Designing a minibinder against SphR

The target is SphR, an alkaline phosphatase synthesis transcriptional regulatory protein from Eubacteriales; the sequence used here may be a single domain. The binding site is mostly helices and loops, with hydrophobic side chains lying among charged ones.

Target sequence: MSRINALLRRSDNFNQADTELNSNGIKVKLLKGEVYKNEEQLDLTANEYKLLCLFMENPDIVLSSEQILSKLWDCDENYIDNNTLTVYIRRLRTKIEDNPSDPQKIVTVRRMGYKWNTVD

Starting minibinder, 90 residues: SLLDELSPDERERFLKRLRNIPMFLAAGNRELAARIIMDMSGGDKEVAEAMAALVVERYEKNGPEYFDHRDNLEELLSEIVAAIRALESQ

Predicted starting complex, target first:
Amino acid sequence: MSRINALLRRSDNFNQADTELNSNGIKVKLLKGEVYKNEEQLDLTANEYKLLCLFMENPDIVLSSEQILSKLWDCDENYIDNNTLTVYIRRLRTKIEDNPSDPQKIVTVRRMGYKWNTVD
Amino acid sequence: SLLDELSPDERERFLKRLRNIPMFLAAGNRELAARIIMDMSGGDKEVAEAMAALVVERYEKNGPEYFDHRDNLEELLSEIVAAIRALESQ
Repeated sequence: MSRINALLRRSDNFNQADTELNSNGIKVKLLKGEVYKNEEQLDLTANEYKLLCLFMENPDIVLSSEQILSKLWDCDENYIDNNTLTVYIRRLRTKIEDNPSDPQKIVTVRRMGYKWNTVD
Repeated sequence: SLLDELSPDERERFLKRLRNIPMFLAAGNRELAARIIMDMSGGDKEVAEAMAALVVERYEKNGPEYFDHRDNLEELLSEIVAAIRALESQ
């Protein structure tokens, strides 16, 4: 029996805070897969959502391009490389940043990667 | 059944939630994956267990990439529906 089945068999009152990411004006309701910027619901693609969750689950940690690519689960027909990652980062910034040309939430750390910034 | 009554929009949201589970499994956050599945099942423990078994089986056998293809997600959904119907016939 998988560990997930064991968890489901327990009558659980999970802590509601464990199902929400909330940082720097962005809120993610993980159970429904809903994303909000300052109370306004955003419409993210699957890859944008995966990328946002990856960053917000690793606050203030620099993630290299290799680390991000390894987490995004490409198939043979839809793999993601460094050039494609740059496009997804830009698209995500367009939706979540106040000024995508001067990002304050997903910041570039030159030569190292990208970081979710918890401080406004 | 639950899934036969989904509007096209509800079906799309369900498929998107299925697509998102592997990233939490890969991150080792099995508790969150279980919480998402329970919510997708409407809090029905038997439905959630059937759904989890199918999702975990596909993740372990075919890897997370299986979930990136809509045809695979629709196949998985049809299997979930069949499993739920089997539970309802008991």

All structures and binding effects described here are computed, not measured. Each variant is compared with its parent, the best design so far, and every swap is in the binder.

1. The variant with proline in place of His69 is predicted to bind the target much worse. His69 sits in a loop and makes no lasting target contact, yet the variant cannot be reliably placed on the target. Contacts do not explain this, though proline may distort the loop.

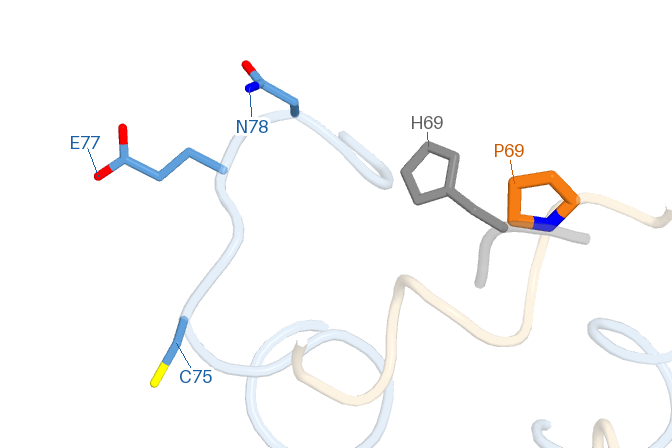
Proline (orange) in place of binder His69 (gray), with target Cys75, Glu77 and Asn78 (blue). Dashes in these pictures mark polar contacts in a single prediction; the text goes by what most predictions agree on, which may be fewer bonds.

2. For valine in place of Leu32 and isoleucine in place of Arg35, the computed outcome is strongly negative. The original helix 2 residues rest on target Leu30 and Phe14, respectively, while the variant has no convincing bound arrangement. Both replacements branch near the backbone, which may weaken the helix.

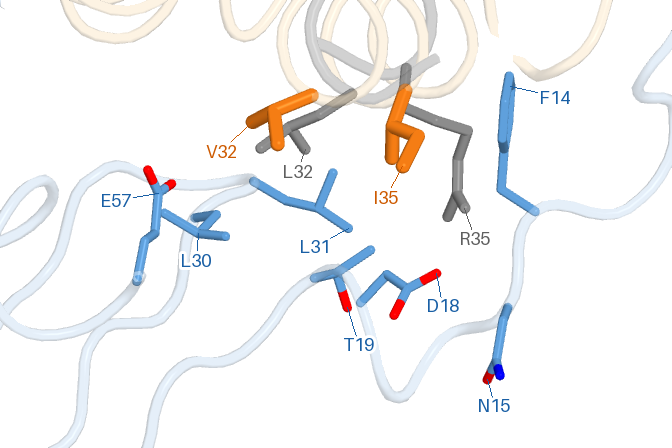
Valine in place of Leu32 and isoleucine in place of Arg35, with target Phe14, Leu30 and Leu31.

3. Serine in place of Phe24, with arginine in place of Val56, likely makes a much looser binder. In the parent, Phe24 on helix 1 meets target Leu30, and Val56 on helix 3 meets target Ile4. The variant's placement is uncertain, plausibly because two hydrophobic target residues are now offered polar partners.

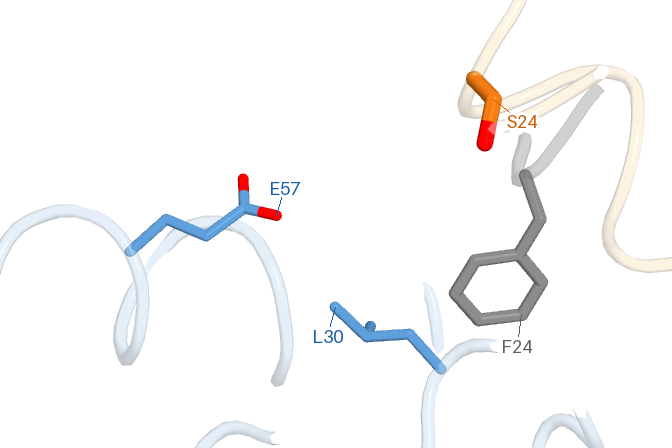
Serine in place of Phe24, with target Leu30 and Glu57.

4. With tryptophan in place of Arg35 and aspartate in place of Glu49, predicted binding is much worse. Arg35 lies against target Phe14, while Glu49 on helix 3 touches target Leu8 and forms a salt bridge with target Arg9. No dependable complex emerges afterward; tryptophan may be too bulky, or aspartate too short.

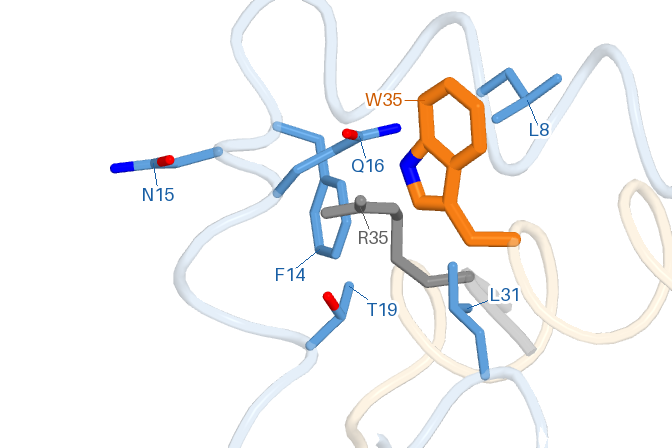
Tryptophan in place of Arg35, with target Leu8, Phe14 and Leu31.

5. The variant with alanine in place of Arg35 and asparagine in place of Asp68 is predicted to bind better. Ala35 only grazes target Phe14 and Leu31. On helix 4, Asn68 trades a salt bridge to target Lys50 for a hydrogen bond, bonds to the backbone of target Trp73 and rests against target Cys75. Binder Val56 also gains target Met1. Either swap could be responsible, and both carry forward.

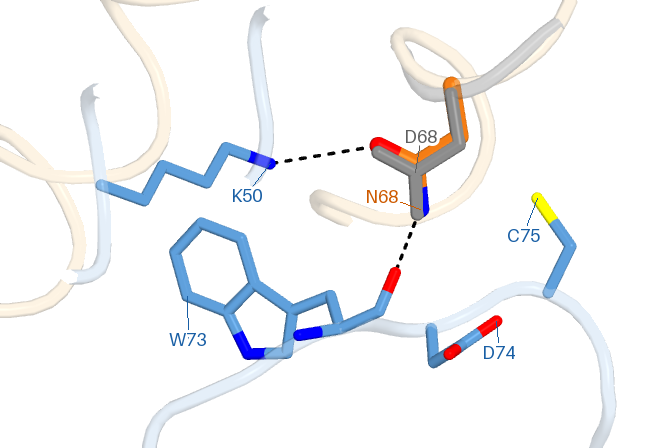
Asparagine in place of Asp68, with target Lys50, Trp73 and Cys75.

6. For valine in place of Met23 and asparagine in place of Arg30, the computed outcome is sharply negative. Met23 on helix 1 nestles among target Tyr49, Lys50, Cys53 and Trp73, and Arg30 on helix 2 lies along target Arg3 and Ile4. The variant finds no clear position, perhaps because valine lacks methionine's flexible reach, though either swap may contribute.

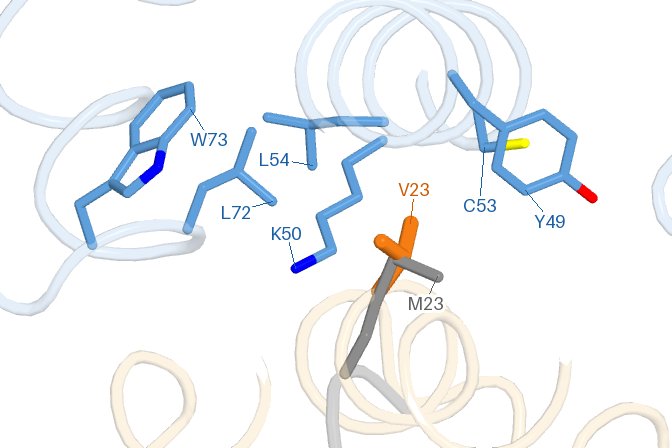
Valine in place of Met23, with target Tyr49, Lys50, Cys53 and Trp73.

7. Glycine in place of Pro22, with arginine in place of Ala27, likely makes a tighter binder. Neither helix 1 position holds a target contact in the parent, and Gly22 gains none. Arg27, however, forms a salt bridge with target Glu57 and a hydrogen bond to the backbone of target Lys50. These may outweigh contacts lost elsewhere, although removing proline could also help. Both swaps carry forward.

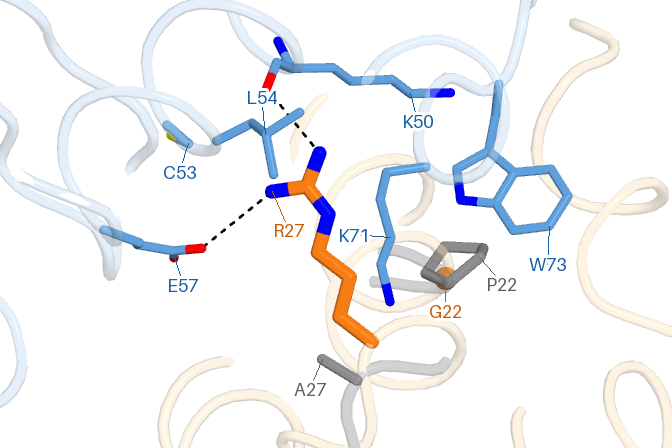
Arginine in place of Ala27 and glycine in place of Pro22, with target Lys50 and Glu57.

8. With alanine in place of Val56, predicted binding is essentially unaffected. Valine sits against target Met1 and Ile4, whereas alanine just brushes target Ser2 and Ile4, suggesting that close packing here contributes little. The parent keeps valine.

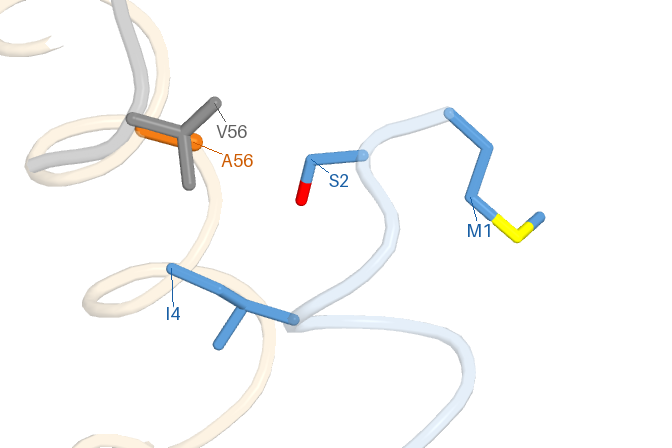
Alanine in place of Val56, with target Met1, Ser2 and Ile4.

9. With leucine in place of Phe24, the binder is expected to fall far short of the parent. Phe24 now only skims target Leu30 and Glu57, yet leucine leaves no trustworthy complex. Such light contacts hardly explain the loss, though the ring's flat shape may matter.

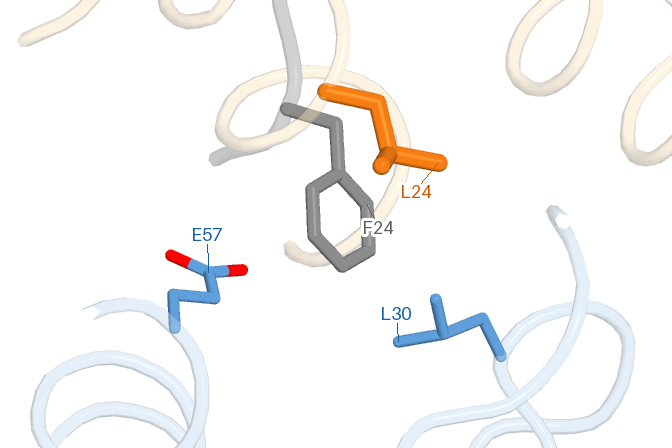
Leucine in place of Phe24, with target Leu30 and Glu57.

10. The variant with serine in place of Asn20 and isoleucine in place of Arg30 is predicted to bind worse. On helix 1, Ser20 scarcely reaches target Tyr49, where asparagine rests. Ile30 keeps target Ile4 but loses target Arg3. Reduced packing may outweigh a new hydrogen bond from binder Lys45 to the backbone of target Arg9.

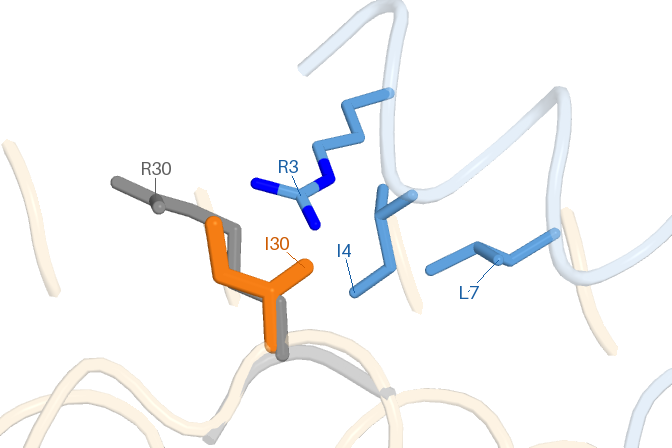
Isoleucine in place of Arg30, with target Arg3, Ile4 and Leu7.

11. For tyrosine in place of Phe24, the computed outcome is negative. Tyrosine adds target Tyr49 and Cys53 to the ring's neighbors but touches them only lightly, and binder Ala34 loses target Leu8. The added hydroxyl may be costly to bury without a hydrogen-bond partner.

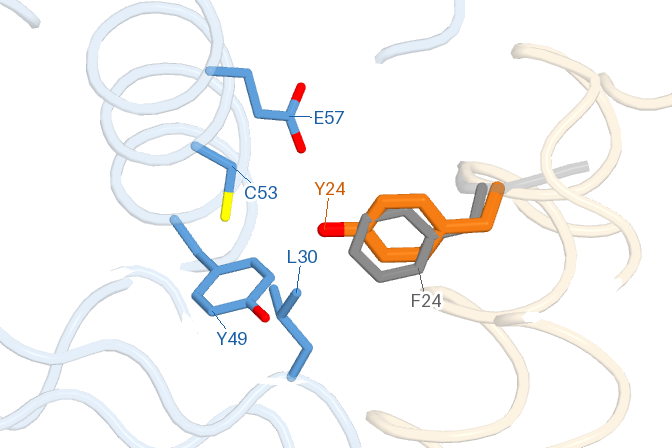
Tyrosine in place of Phe24, with target Leu30, Tyr49, Cys53 and Glu57.

12. Tryptophan in place of Phe24 likely makes a tighter binder. Glancing contacts become firm packing against target Leu30 and Glu57, and target Cys53 joins in. Elsewhere, binder Lys45 bonds to the backbone of target Arg9, while binder Ala34 loses target Leu8. The double ring seems to fill space that the smaller side chains cannot, and this variant becomes the parent.

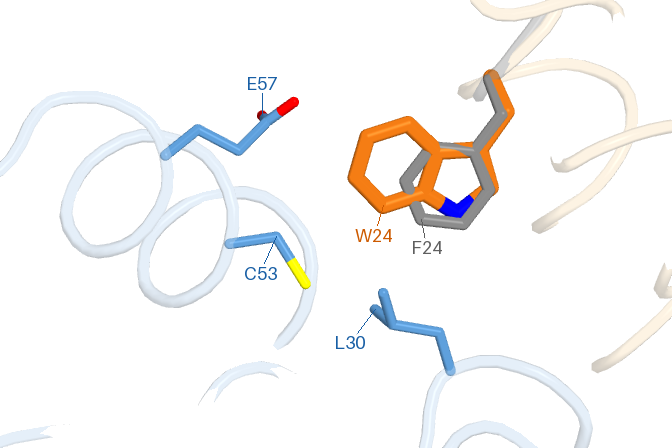
Tryptophan in place of Phe24, with target Leu30, Cys53 and Glu57.

13. With proline in place of Ala34, predicted binding is much worse. Proline keeps alanine's contact with target Leu7 and adds target Ser11, but the binder shifts, separating its Met38 and Asp39 from target Leu8 and Leu31, respectively. Proline cannot donate a backbone hydrogen bond and probably disturbs helix 2.

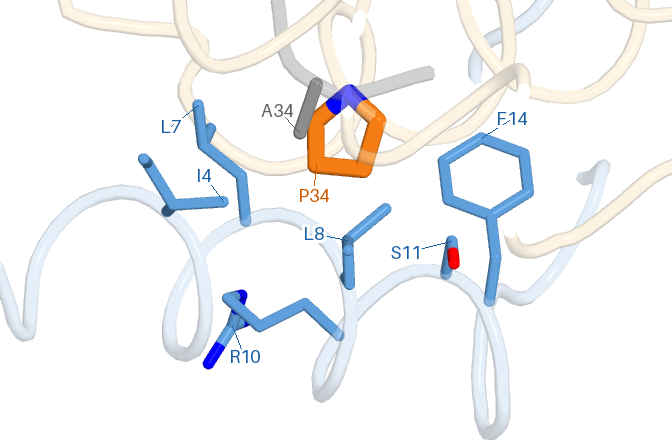
Proline in place of Ala34, with target Leu7, Leu8 and Ser11.

14. With glutamate in place of Arg17 and glycine in place of Asn68, the binder is expected to greatly underperform the parent. Arg17 on helix 1 bonds to the backbone of target Leu31 and lies along target Lys32 despite their like charges. In the variant, the binder moves and Glu17 pairs with target Arg10. Gly68 loses the bond to target Lys50 and merely grazes target Cys75. Either lost hydrogen bond may have helped hold the binder in position.

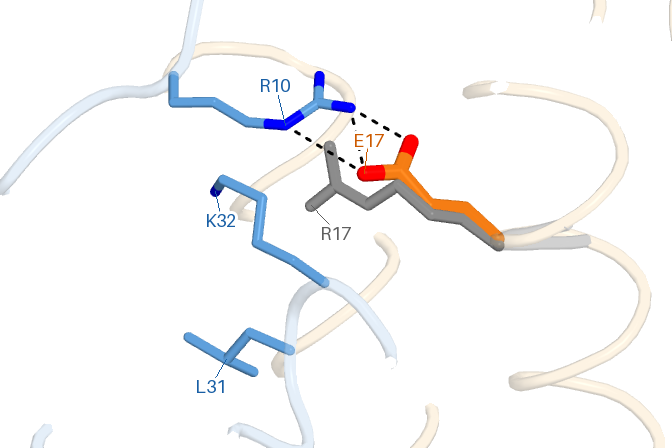
Glutamate in place of Arg17, with the parent overlaid on the new pose and target Arg10, Leu31 and Lys32 shown.

15. The variant with aspartate in place of Asn68 is predicted to bind about as well. The hydrogen bond to target Lys50 reverts to a salt bridge, and either seems adequate. This hints that Ala35 drove the gain in variant 5, although the binder has since changed. The parent keeps asparagine.

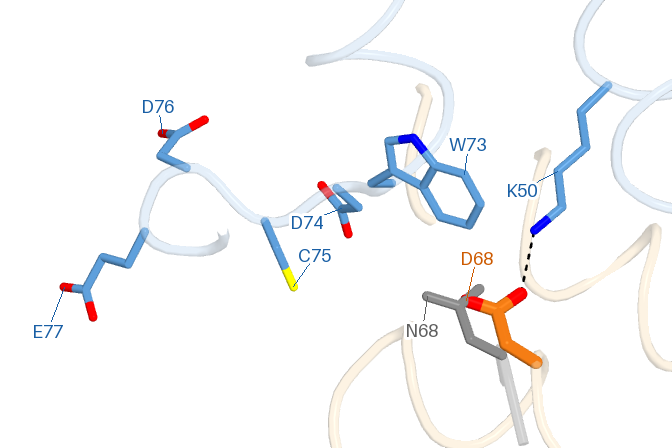
Aspartate in place of Asn68, with target Lys50, Trp73 and Cys75.

16. For tryptophan in place of both Arg19 and Val56, the computed outcome is strongly negative. On helix 1, Trp19 keeps arginine's contact with target Ala46 and adds target Tyr49 and Lys50, but Trp56 loses target Met1 and Ile4. The binder repositions, and its Asn20, Ala34 and Ala35 lose their packing. Bulk at either position may prevent the original fit.

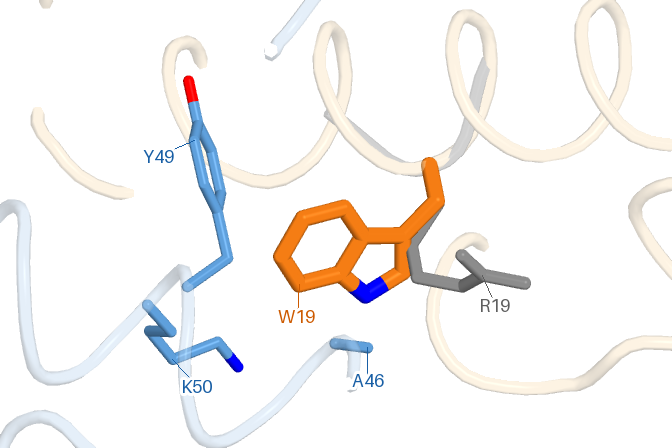
Tryptophan in place of Arg19, with the parent overlaid on the new pose and target Ala46, Tyr49 and Lys50 shown.

17. Lysine in place of Arg19, with valine in place of Ile36, likely makes a much looser binder. Lys19 still meets target Ala46, and Val36 on helix 2 still meets target Leu31. The contacts do not explain why such conservative swaps cost so much.

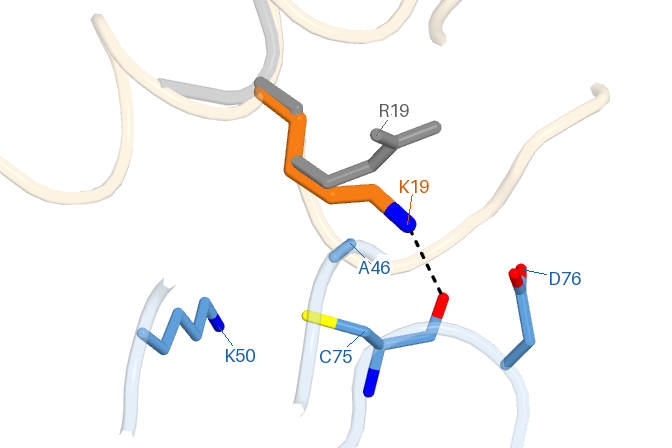
Lysine in place of Arg19, with target Ala46 and Lys50.

The best design is variant 12, predicted to bind far better than the start. It carries Gly22, Trp24, Arg27, Ala35 and Asn68.

Final sequence: SLLDELSPDERERFLKRLRNIGMWLARGNRELAAAIIMDMSGGDKEVAEAMAALVVERYEKNGPEYFNHRDNLEELLSEIVAAIRALESQ

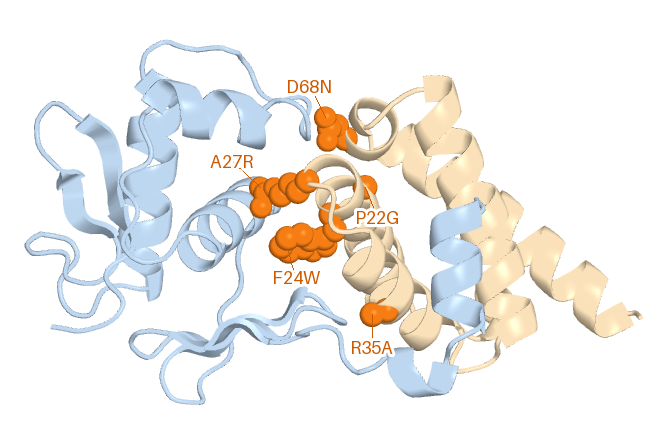
The final complex, with the target pale blue, the binder pale orange and side chains that differ from the start as orange spheres.

The predictions favor an interface carried mainly by binder helices 1 and 2. The clearest preference is tryptophan at position 24, against target Leu30, Cys53 and Glu57. Paired swaps suggest, less directly, a long flexible Met23 against target Tyr49 and Lys50, a positive Arg27 reaching target Glu57, and Arg17 donating a hydrogen bond to the target backbone.

On helix 2, the favored design sets small alanines at 34 and 35 against target Leu7 and Phe14, while the larger hydrophobic Leu32, Ile36 and Met38 cover target Leu30, Leu31 and Leu8. Binder position 56 accepts valine or alanine, and position 68 accepts asparagine or aspartate opposite target Lys50.

The predictions disfavor proline at binder positions 34 and 69, and leucine or tyrosine at 24. Isoleucine or tryptophan at 35, large side chains at 56 and replacements for Arg19 also warrant caution, though each appears only alongside another swap.